# Mutating an antibody Fv against a halobacterial output domain

The target was the halobacterial output domain-containing protein from *Natronolimnohabitans*.

Target sequence: MEHGCYRWEHDAESVAVAVADAVSSVTNVPHDELEPIHDRVDGDALNALVERSDDIRICFEYAGFDVEVRTDEIRLTERP

Starting Fv, numbered sequentially along each chain: VH: QVKLVESGGGVVQPGRSLRLSCEASGFDRNKFRIHWVRQAPGKGLEWVAVIKRKDTRKYYADSVKGRFTISRDNSKNTVFMQMDSLRAEDTAVYYCHRVVYKALYVPDYWGQGTLVTVSS VL: DIQMTQSPSTLSASVGDRVTITCRASQSIGYELAWYQQKAGKAPKLLIYKASSLQSGVPSRFSGSGSETDFTLTISSLQPDDVATYYCQQGYDDLYTFGQGTKVEIK

Predicted complex (target, then binder):
């Protein structure tokens, strides 16, 4: 059964790159053909928030997904 | 080869302490999420604690909060669980557990378990 | 904490029977549910993740369904090798709580 929800562990380095990589993997679209993620979030700010926070959820839209970044995971939900 | 190995179990009297170790080998990362899960004889699985990639990010089941402390050795990929003020209901096999979510597959790892018996 | 309630506690069926186990979460957990199989004397083994995705190497007679609060594990044709205890586990938050377990036996 397909429900468009995915989970991806990250290591807190280059979290924006990890989001783009996860989307590339699940959509089978090459990374360089995706919407630039820096149009949606500041990657350095994202990394800093994840590294400095103990319990944070950062939500934004990217490339047809609702993205939720947690301290060690990315969760993707395909938008309708 | 990826594996998890628990150690430190034994027989102790109520009120005493034990320290369990979980040694992780063959993983690509130095630090990662590790859970402790226990199973009392003849009973079901009970989640006990987690330590995430950052050592300050740790959480406990209510049944052990204040008595158990999960920690990590920064120089080795070893996770510990210090168990203080042990009670008879803590008698169980203790497993360390790591499940790794990748979008398209989920490696799932368990150790062999280490038995803790708390009895007078 | 998110409570996971399984039903039934014990299930006895014949080889070839369709077996259904249910799991209810105390709050919506989306699709963040896993099913584990545990045989006597062994560590648990992941069968199904994300409610319905079959783990590599698991026979296709196992399937999972459901979302939010209500989930089902189905064995389409029970085999002797399926005698085990089955657990649901939520992964919605960091506290990966388990259901109470369902022991499956052959008549």
């Amino acid at each position: 059964m397909e429900h468009g929800c995915y989970r991806w562990e990250h290591d807190a380095e280059s979290v924006a790159v990890a989001v783009a990589d996860a989307v590339s993997s699940v959509t089978n679209v090459p990374h360089d053909e995706l919407e630039p993620i820096h149009d949606r979030v500041d990657g350095d700010a994202l990394n800093a928030l994840v590294e400095r926070s103990d319990d944070i959820r950062i939500c934004f839209e990217y490339a047809g997904f609702d993205v939720e970044v947690r301290t060690d995971e990315i969760r993707l939900t395909e938008r309708p | 080869q990826v594996k998890l190995v628990e150690s430190g179990g034994g027989v102790v009297q109520p009120g005493r302490s034990l320290r369990l170790s979980c040694e992780a080998s063959g993983f690509d990362r130095n630090k990662f999420r590790i859970h402790w899960v226990r199973q009392a004889p003849g009973k079901g699985l009970e989640w006990v604690a987690v330590i995430k990639r950052k050592d300050t990010r740790k959480y406990y089941a209510d049944s052990v909060k204040g008595r158990f402390t999960i920690s990590r050795d920064n120089s080795k990929n070893t996770v510990f669980m210090q168990m203080d003020s042990l009670r008879a209901e803590d008698t169980a096999v203790y497993y360390c557990h790591r499940v790794v979510y990748k979008a398209l597959y989920v490696p799932d790892y368990w150790g062999q378990g280490t038995l803790v018996t708390v009895s007078s | 904490d998110i409570q996971m309630t399984q039903s039934p506690s014990t299930l006895s069926a014949s080889v070839g029977d369709r077996v259904t186990i249910t799991c209810r979460a105390s709050q919506s957990i989306g699709y963040e549910l896993a099913w584990y199989q545990q045989k006597a004397g062994k560590a648990p083994k992941l069968l199904i993740y994300k409610a319905s995705s079959l783990q590599s190497g698991v026979p296709s007679r196992f399937s999972g369904s459901g979302s939010e609060t209500d989930f089902t594990l189905t064995i389409s044709s029970l085999q002797p090798d399926d005698v085990a205890t089955y657990y649901c586990q939520q992964g919605y938050d960091d506290l990966y709580t388990f259901g109470q377990g369902t022991k499956v036996e052959i008549k």

All structures and effects on binding were computed, not measured.

## The loops facing the target's N-terminal strand

Variant 1 carried heavy F32N+V100Q+Y101W. Heavy Phe32 and Val100 had grazed target Glu9, while heavy Tyr101 lay against target Arg7 and paired its backbone with that of Glu9. The variant scored below the starting design, which remained the template, the best design so far. No reliable pose emerged to explain why.

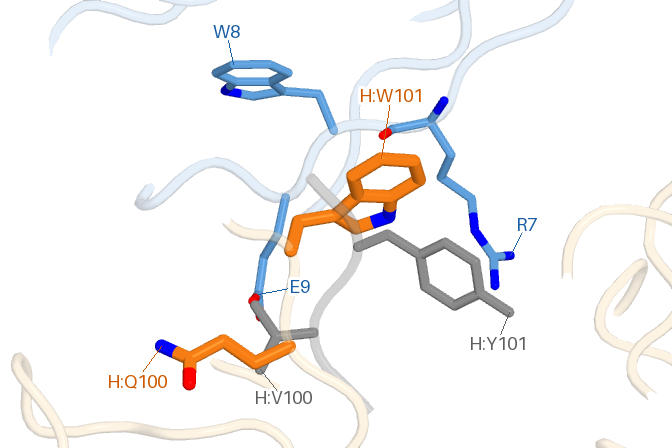
Heavy Y101W and V100Q laid onto the earlier pose near target Arg7, Trp8 and Glu9, with old side chains gray, new ones orange and target residues blue. The close-ups each come from a single predicted structure, whose polar contacts are dashed; the description keeps to bonds found in a majority of the models.

Variant 2 combined heavy R29K+R53K with light Y96N. Heavy Arg29 and Arg53 had formed salt bridges with target Glu9 and Glu51, respectively, and light Tyr96 had brushed target Arg7. It scored below the template. Both lysines paired with target Asp11 instead, perhaps a poor exchange for two separate anchors.

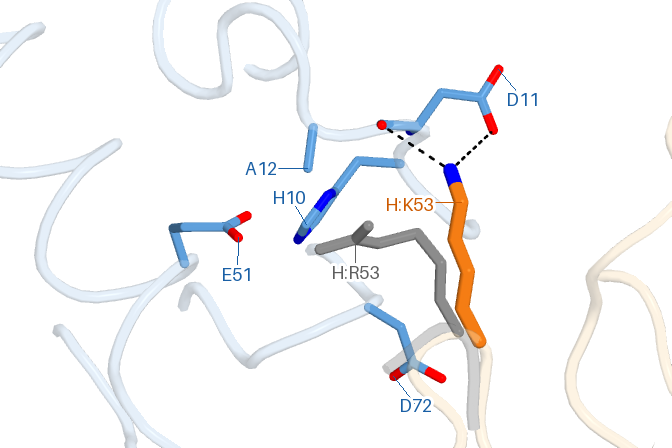
Heavy R53K with target Asp11, Ala12 and Glu51.

Variant 3 was light G91S, in CDR-L3, where the glycine backbone had hydrogen-bonded to target Arg7 and Arg75. It scored above the template and replaced it. Serine kept those bonds and added its own to Arg7, whose backbone also paired with heavy Ala103. The small hydroxyl probably helped hold the arginine without crowding it.

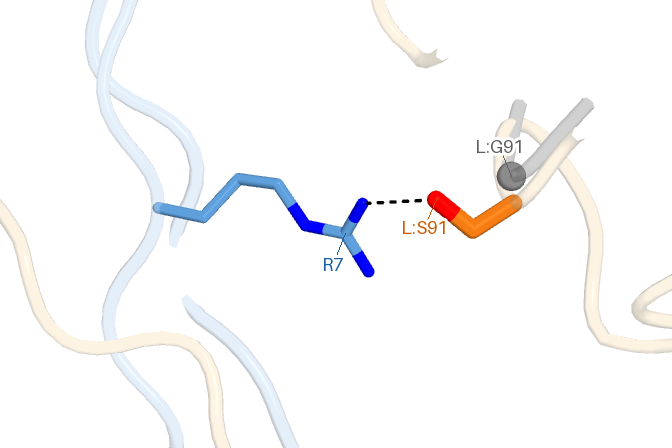
Light G91S beside target Arg7.

Variant 4 joined heavy N30T+R33T to light S52V. Heavy Asn30 had made no lasting contact, heavy Arg33 had paired with target Asp72, and light Ser52 had hydrogen-bonded to target His3. This set scored far below the template. Heavy Thr33 only grazed target Glu9, and the valine rested on His3 without bonding. Losing polar contacts on both chains was the likely cost.

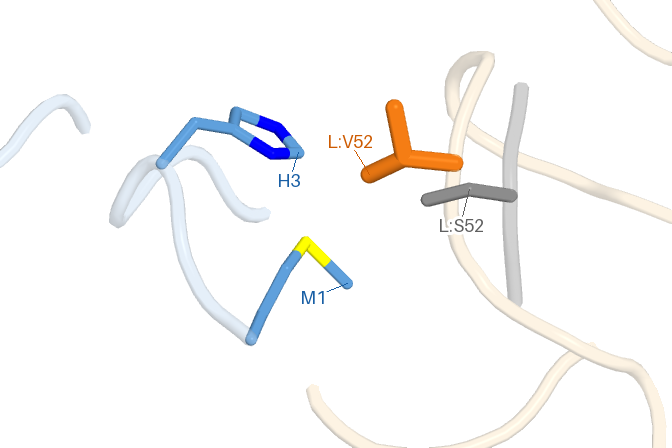
Light S52V near target Met1 and His3.

## The CDR-H3 loop

Variant 5 introduced heavy Y101H, replacing the ring that lay against target Arg7. It scored below the template. Histidine still touched Arg7, but the backbone bond to target Glu9 disappeared, which may have loosened the loop's hold on the strand.

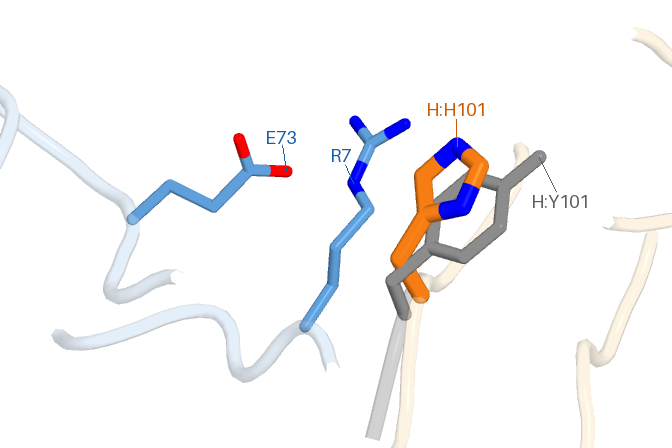
Heavy Y101H with target Arg7 and Glu73.

In variant 6, heavy K102Y replaced a lysine that had skimmed target Arg7 and Trp8. The result was about level with the template, which was retained. Tyrosine hydrogen-bonded to target Asp11, the pose moved, and heavy Arg33 switched from target Asp72 to Glu9. Gains and losses apparently cancelled.

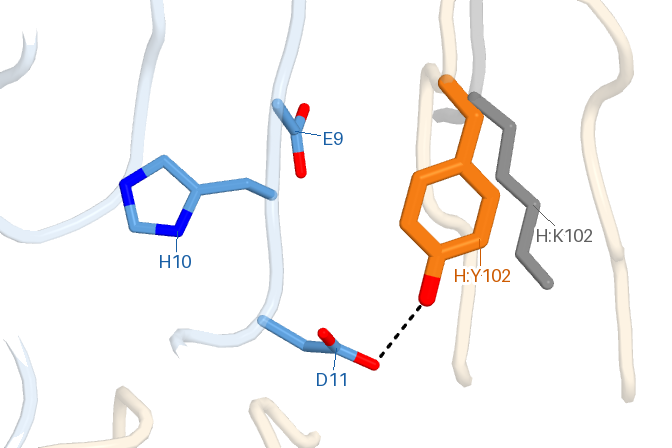
Heavy K102Y near target Glu9, His10 and Asp11, with the old binder laid onto the new pose.

Variant 7 carried heavy F32H+Y101H+A103L. The phenylalanine had grazed target Glu9, the tyrosine had held target Arg7 and Glu9, and the alanine had touched target Tyr6 and Trp8. It scored above the template and was carried forward. Heavy Leu103 reached beyond those aromatics to Ala22 and Val26 on a target helix, while heavy His101 kept the Glu9 backbone bond and heavy His32 had no stable partner. Since Y101H alone had hurt, the wider hydrophobic contact was the likeliest source of the gain, though it was not isolated.

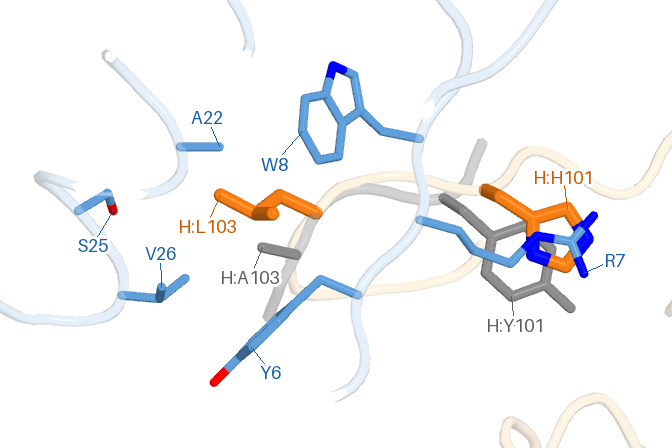
Heavy A103L and Y101H with target Tyr6, Arg7, Trp8, Ala22 and Val26.

## CDR-L3, CDR-H2 and the hydrophobic patch

Variant 8 made light Y92D at a position whose backbone had bonded to target Arg70 and Arg75. It scored on a par with the template and was not kept. Aspartate preserved those bonds and added a salt bridge to Arg75, whose value may have been offset by the cost of stripping water from the charges.

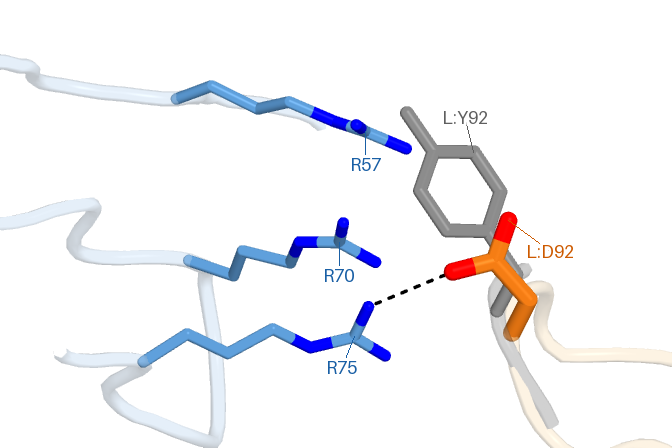
Light Y92D with target Arg57, Arg70 and Arg75.

Variant 9 was heavy R53Q+Y59E+L103T. The arginine had paired with target Glu51, the tyrosine had brushed target Asp54 and Asp55, and the leucine had covered the hydrophobic patch. It fell far below the template. Glutamine lost the salt bridge, glutamate found no partner, and threonine touched only target Tyr6. Reduced nonpolar contact and a less positive CDR-H2, facing an acidic surface, could both have contributed.

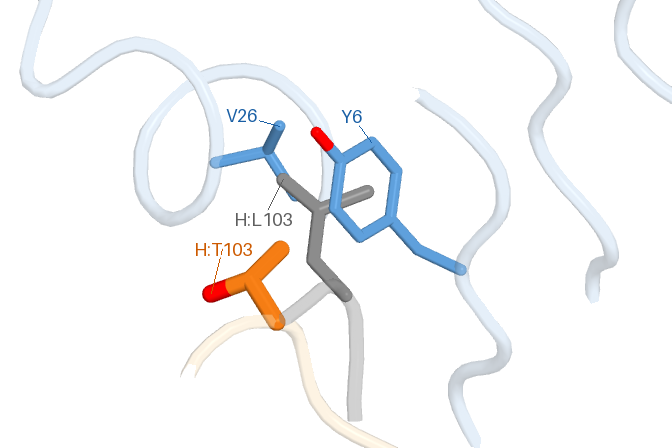
Heavy L103T near target Tyr6 and Val26, with the old binder laid onto the new pose.

Variant 10, light S91H, replaced the serine that bonded to target Arg7 and Arg75. It scored far below the template. Histidine kept only the backbone bond to Arg7, and the Fv shifted, separating heavy Arg33 from target Asp72. The ring was probably too bulky for this site.

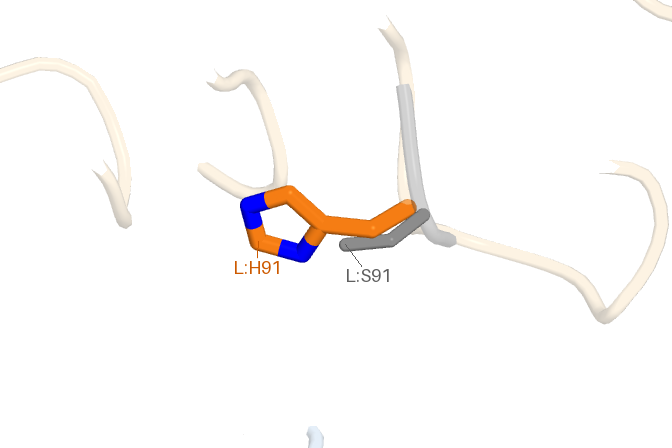
Light S91H, with the old binder laid onto the new pose and no target residue near enough to draw.

Variant 11 combined heavy L103G with light S91R+Y92K, changing the leucine on the hydrophobic patch and the pair that held target Arg7, Arg70 and Arg75. It landed far below the template. In an altered pose, the glycine backbone bonded to target Ser25, light Arg91 paired with target Glu9, and light Lys92 touched target Met1. Uncovering the patch and bringing long cations toward the target's arginines were both plausible causes.

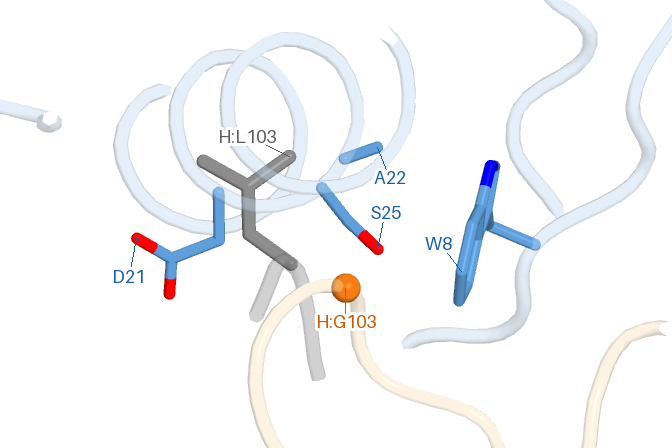
Heavy L103G near target Trp8, Ala22 and Ser25, with the old binder laid onto the new pose.

Variant 12 joined heavy R57L+L104F to light Y92D. Heavy Arg57 had bonded to the target backbone at Val50, Ser53 and Thr71, heavy Leu104 had touched target Tyr6, and light Tyr92 had held target Arg70 and Arg75. Scoring above the template, it became the new one. Heavy Leu57 retained contact with target Asp54 and Thr71, heavy Phe104 reached target Ser25 and Val26, and light Asp92 paired with Arg75. Y92D alone had made little difference, suggesting that one or both heavy mutations mattered, perhaps through fuller coverage of the helix.

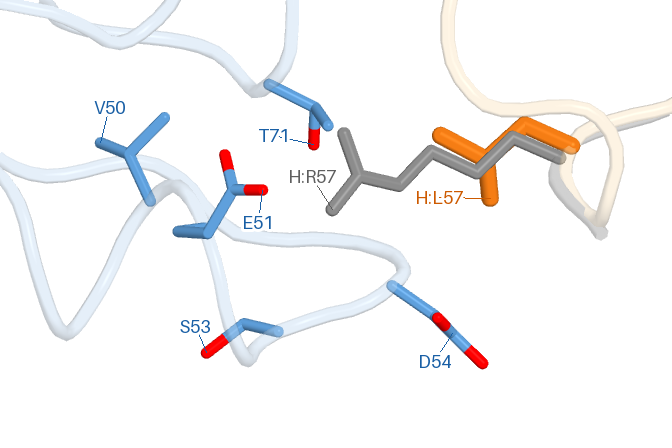
Heavy R57L with target Val50, Ser53, Asp54 and Thr71.

## The rim near target Glu9 and Asp11

Variant 13 carried heavy K102R and light I29V+L95K. The lysine had skimmed target Arg7 and Trp8, and neither light residue had a lasting contact. It scored about even with the template, which stayed. The contacts were unchanged, consistent with tolerant positions outside the interface core.

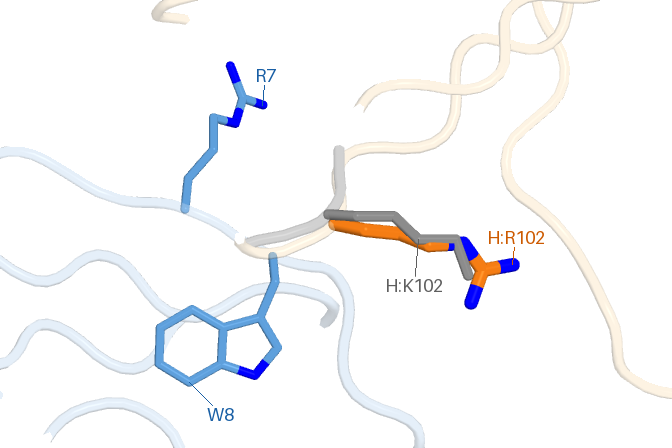
Heavy K102R beside target Arg7 and Trp8.

Variant 14 placed heavy N30K in CDR-H1, where the asparagine had no regular target partner. It scored below the template. Lysine lay against target Asp11 and formed a salt bridge with it, so the contacts did not explain the decline.

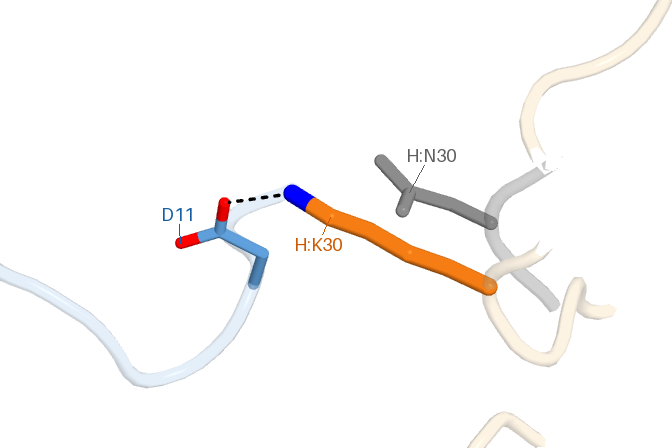
Heavy N30K beside target Asp11.

Variant 15 was heavy D28T+R29F+K102R. Of these residues, only the lysine had touched the target in this template, lightly, at Arg7 and Trp8. The variant came in below the template. Heavy Arg102 bonded to the backbone of target Glu9, but heavy Arg98 lost its salt bridge to that residue and heavy His101 no longer rested on target Arg7. Central contacts seemed to have been traded for peripheral ones.

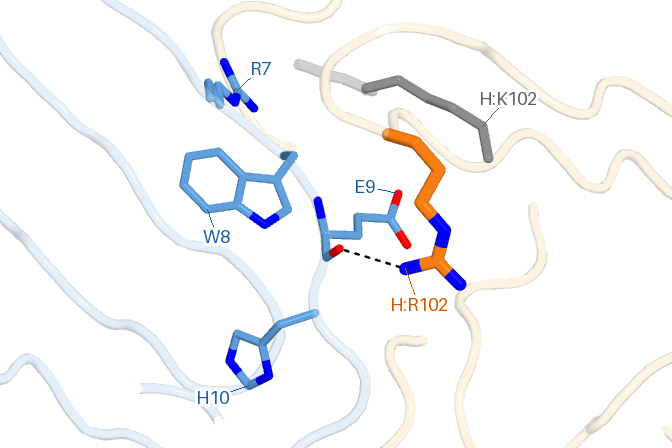
Heavy K102R with target Arg7, Trp8, Glu9 and His10.

## Around target Arg7

Variant 16 combined heavy K54T with light E32W+Y96F. Heavy Lys54 had paired with target Asp54, while light Glu32 and Tyr96 held target Arg7 by a salt bridge and a hydrogen bond. It scored roughly level with the template and was not adopted. All those bonds vanished, but the tryptophan spread over target Cys5, Tyr6 and Arg7, possibly compensating.

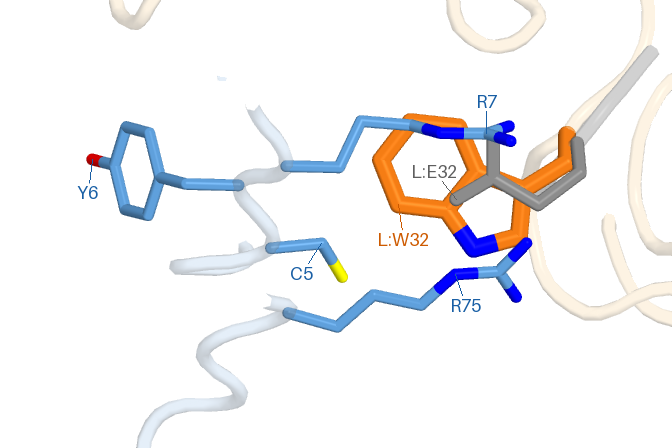
Light E32W with target Cys5, Tyr6, Arg7 and Arg75.

In variant 17, heavy H101D replaced a histidine that had rested on and hydrogen-bonded to target Arg7. It scored far below the template. Aspartate formed a salt bridge with Arg7 but also sat close to target Glu73. Repulsion and the cost of burying a charge probably outweighed the new pairing.

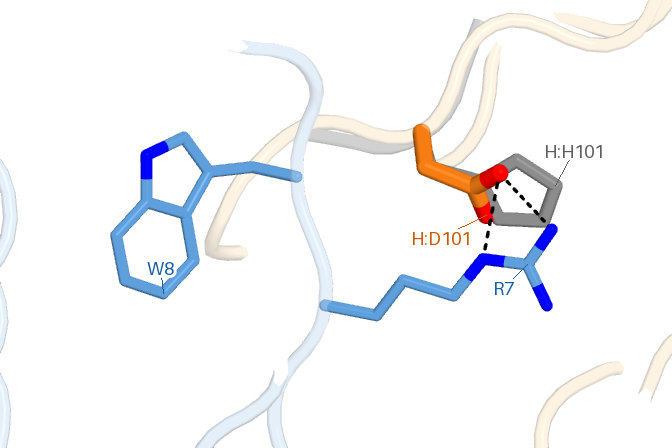
Heavy H101D beside target Arg7 and Trp8.

Variant 18 joined heavy Y59F+V100L to light D92F. Heavy Tyr59 and Val100 had grazed target Asp55 and Glu9, respectively, and light Asp92 had held target Arg70 and Arg75. The set scored far below the template. The pose changed, with heavy Leu100 against target Glu9 and Asp11 and light Phe92 only brushing target Arg7. Lost CDR-L3 bonds or added bulk in CDR-H3 may have been responsible.

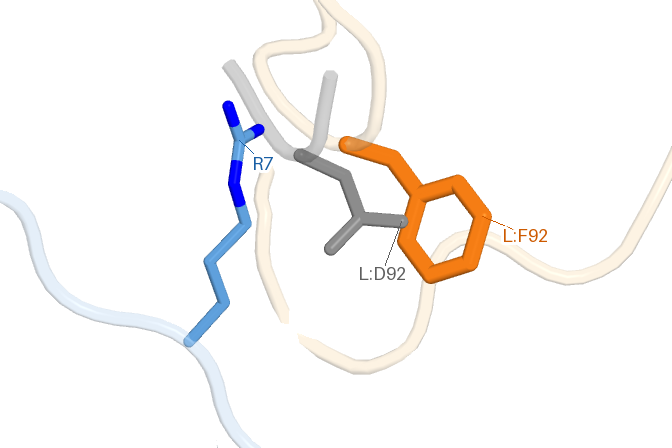
Light D92F near target Arg7, with the old binder laid onto the new pose.

## The whole interface

Variant 12 was the best design, scoring far above the start with a confidently predicted interface. It carried heavy F32H+R57L+Y101H+A103L+L104F and light G91S+Y92D.

Final sequence: VH: QVKLVESGGGVVQPGRSLRLSCEASGFDRNKHRIHWVRQAPGKGLEWVAVIKRKDTLKYYADSVKGRFTISRDNSKNTVFMQMDSLRAEDTAVYYCHRVVHKLFYVPDYWGQGTLVTVSS VL: DIQMTQSPSTLSASVGDRVTITCRASQSIGYELAWYQQKAGKAPKLLIYKASSLQSGVPSRFSGSGSETDFTLTISSLQPDDVATYYCQQSDDDLYTFGQGTKVEIK

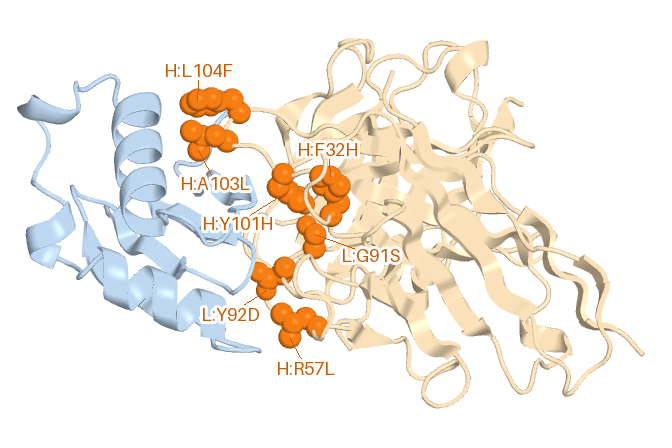
The final complex, with the target pale blue, the binder pale orange and side chains that differ from the start as orange spheres.

The predictions favored a close polar fit around target Arg7, supplied by light Glu32, Ser91 and Tyr96 and a ring, tyrosine or histidine, at heavy 101. Serine at light 91 was the only mutation shown to help alone. Light 92 held target Arg70 and Arg75 through its backbone and accepted tyrosine or aspartate.

They also favored large nonpolar residues at heavy 103 and 104, covering target Tyr6, Trp8 and the adjacent helix, although that evidence came from combined mutations. Positive side chains met the acidic surface: heavy Arg33 and Lys52 at target Asp72, and heavy Arg98 at target Glu9. Heavy 57 could give up its charge for leucine.

The predictions disfavored bulk at light 91, an acid at heavy 101, and combinations that shrank heavy 103 or removed heavy Arg33. An extra salt bridge alone was no assurance of stronger predicted binding.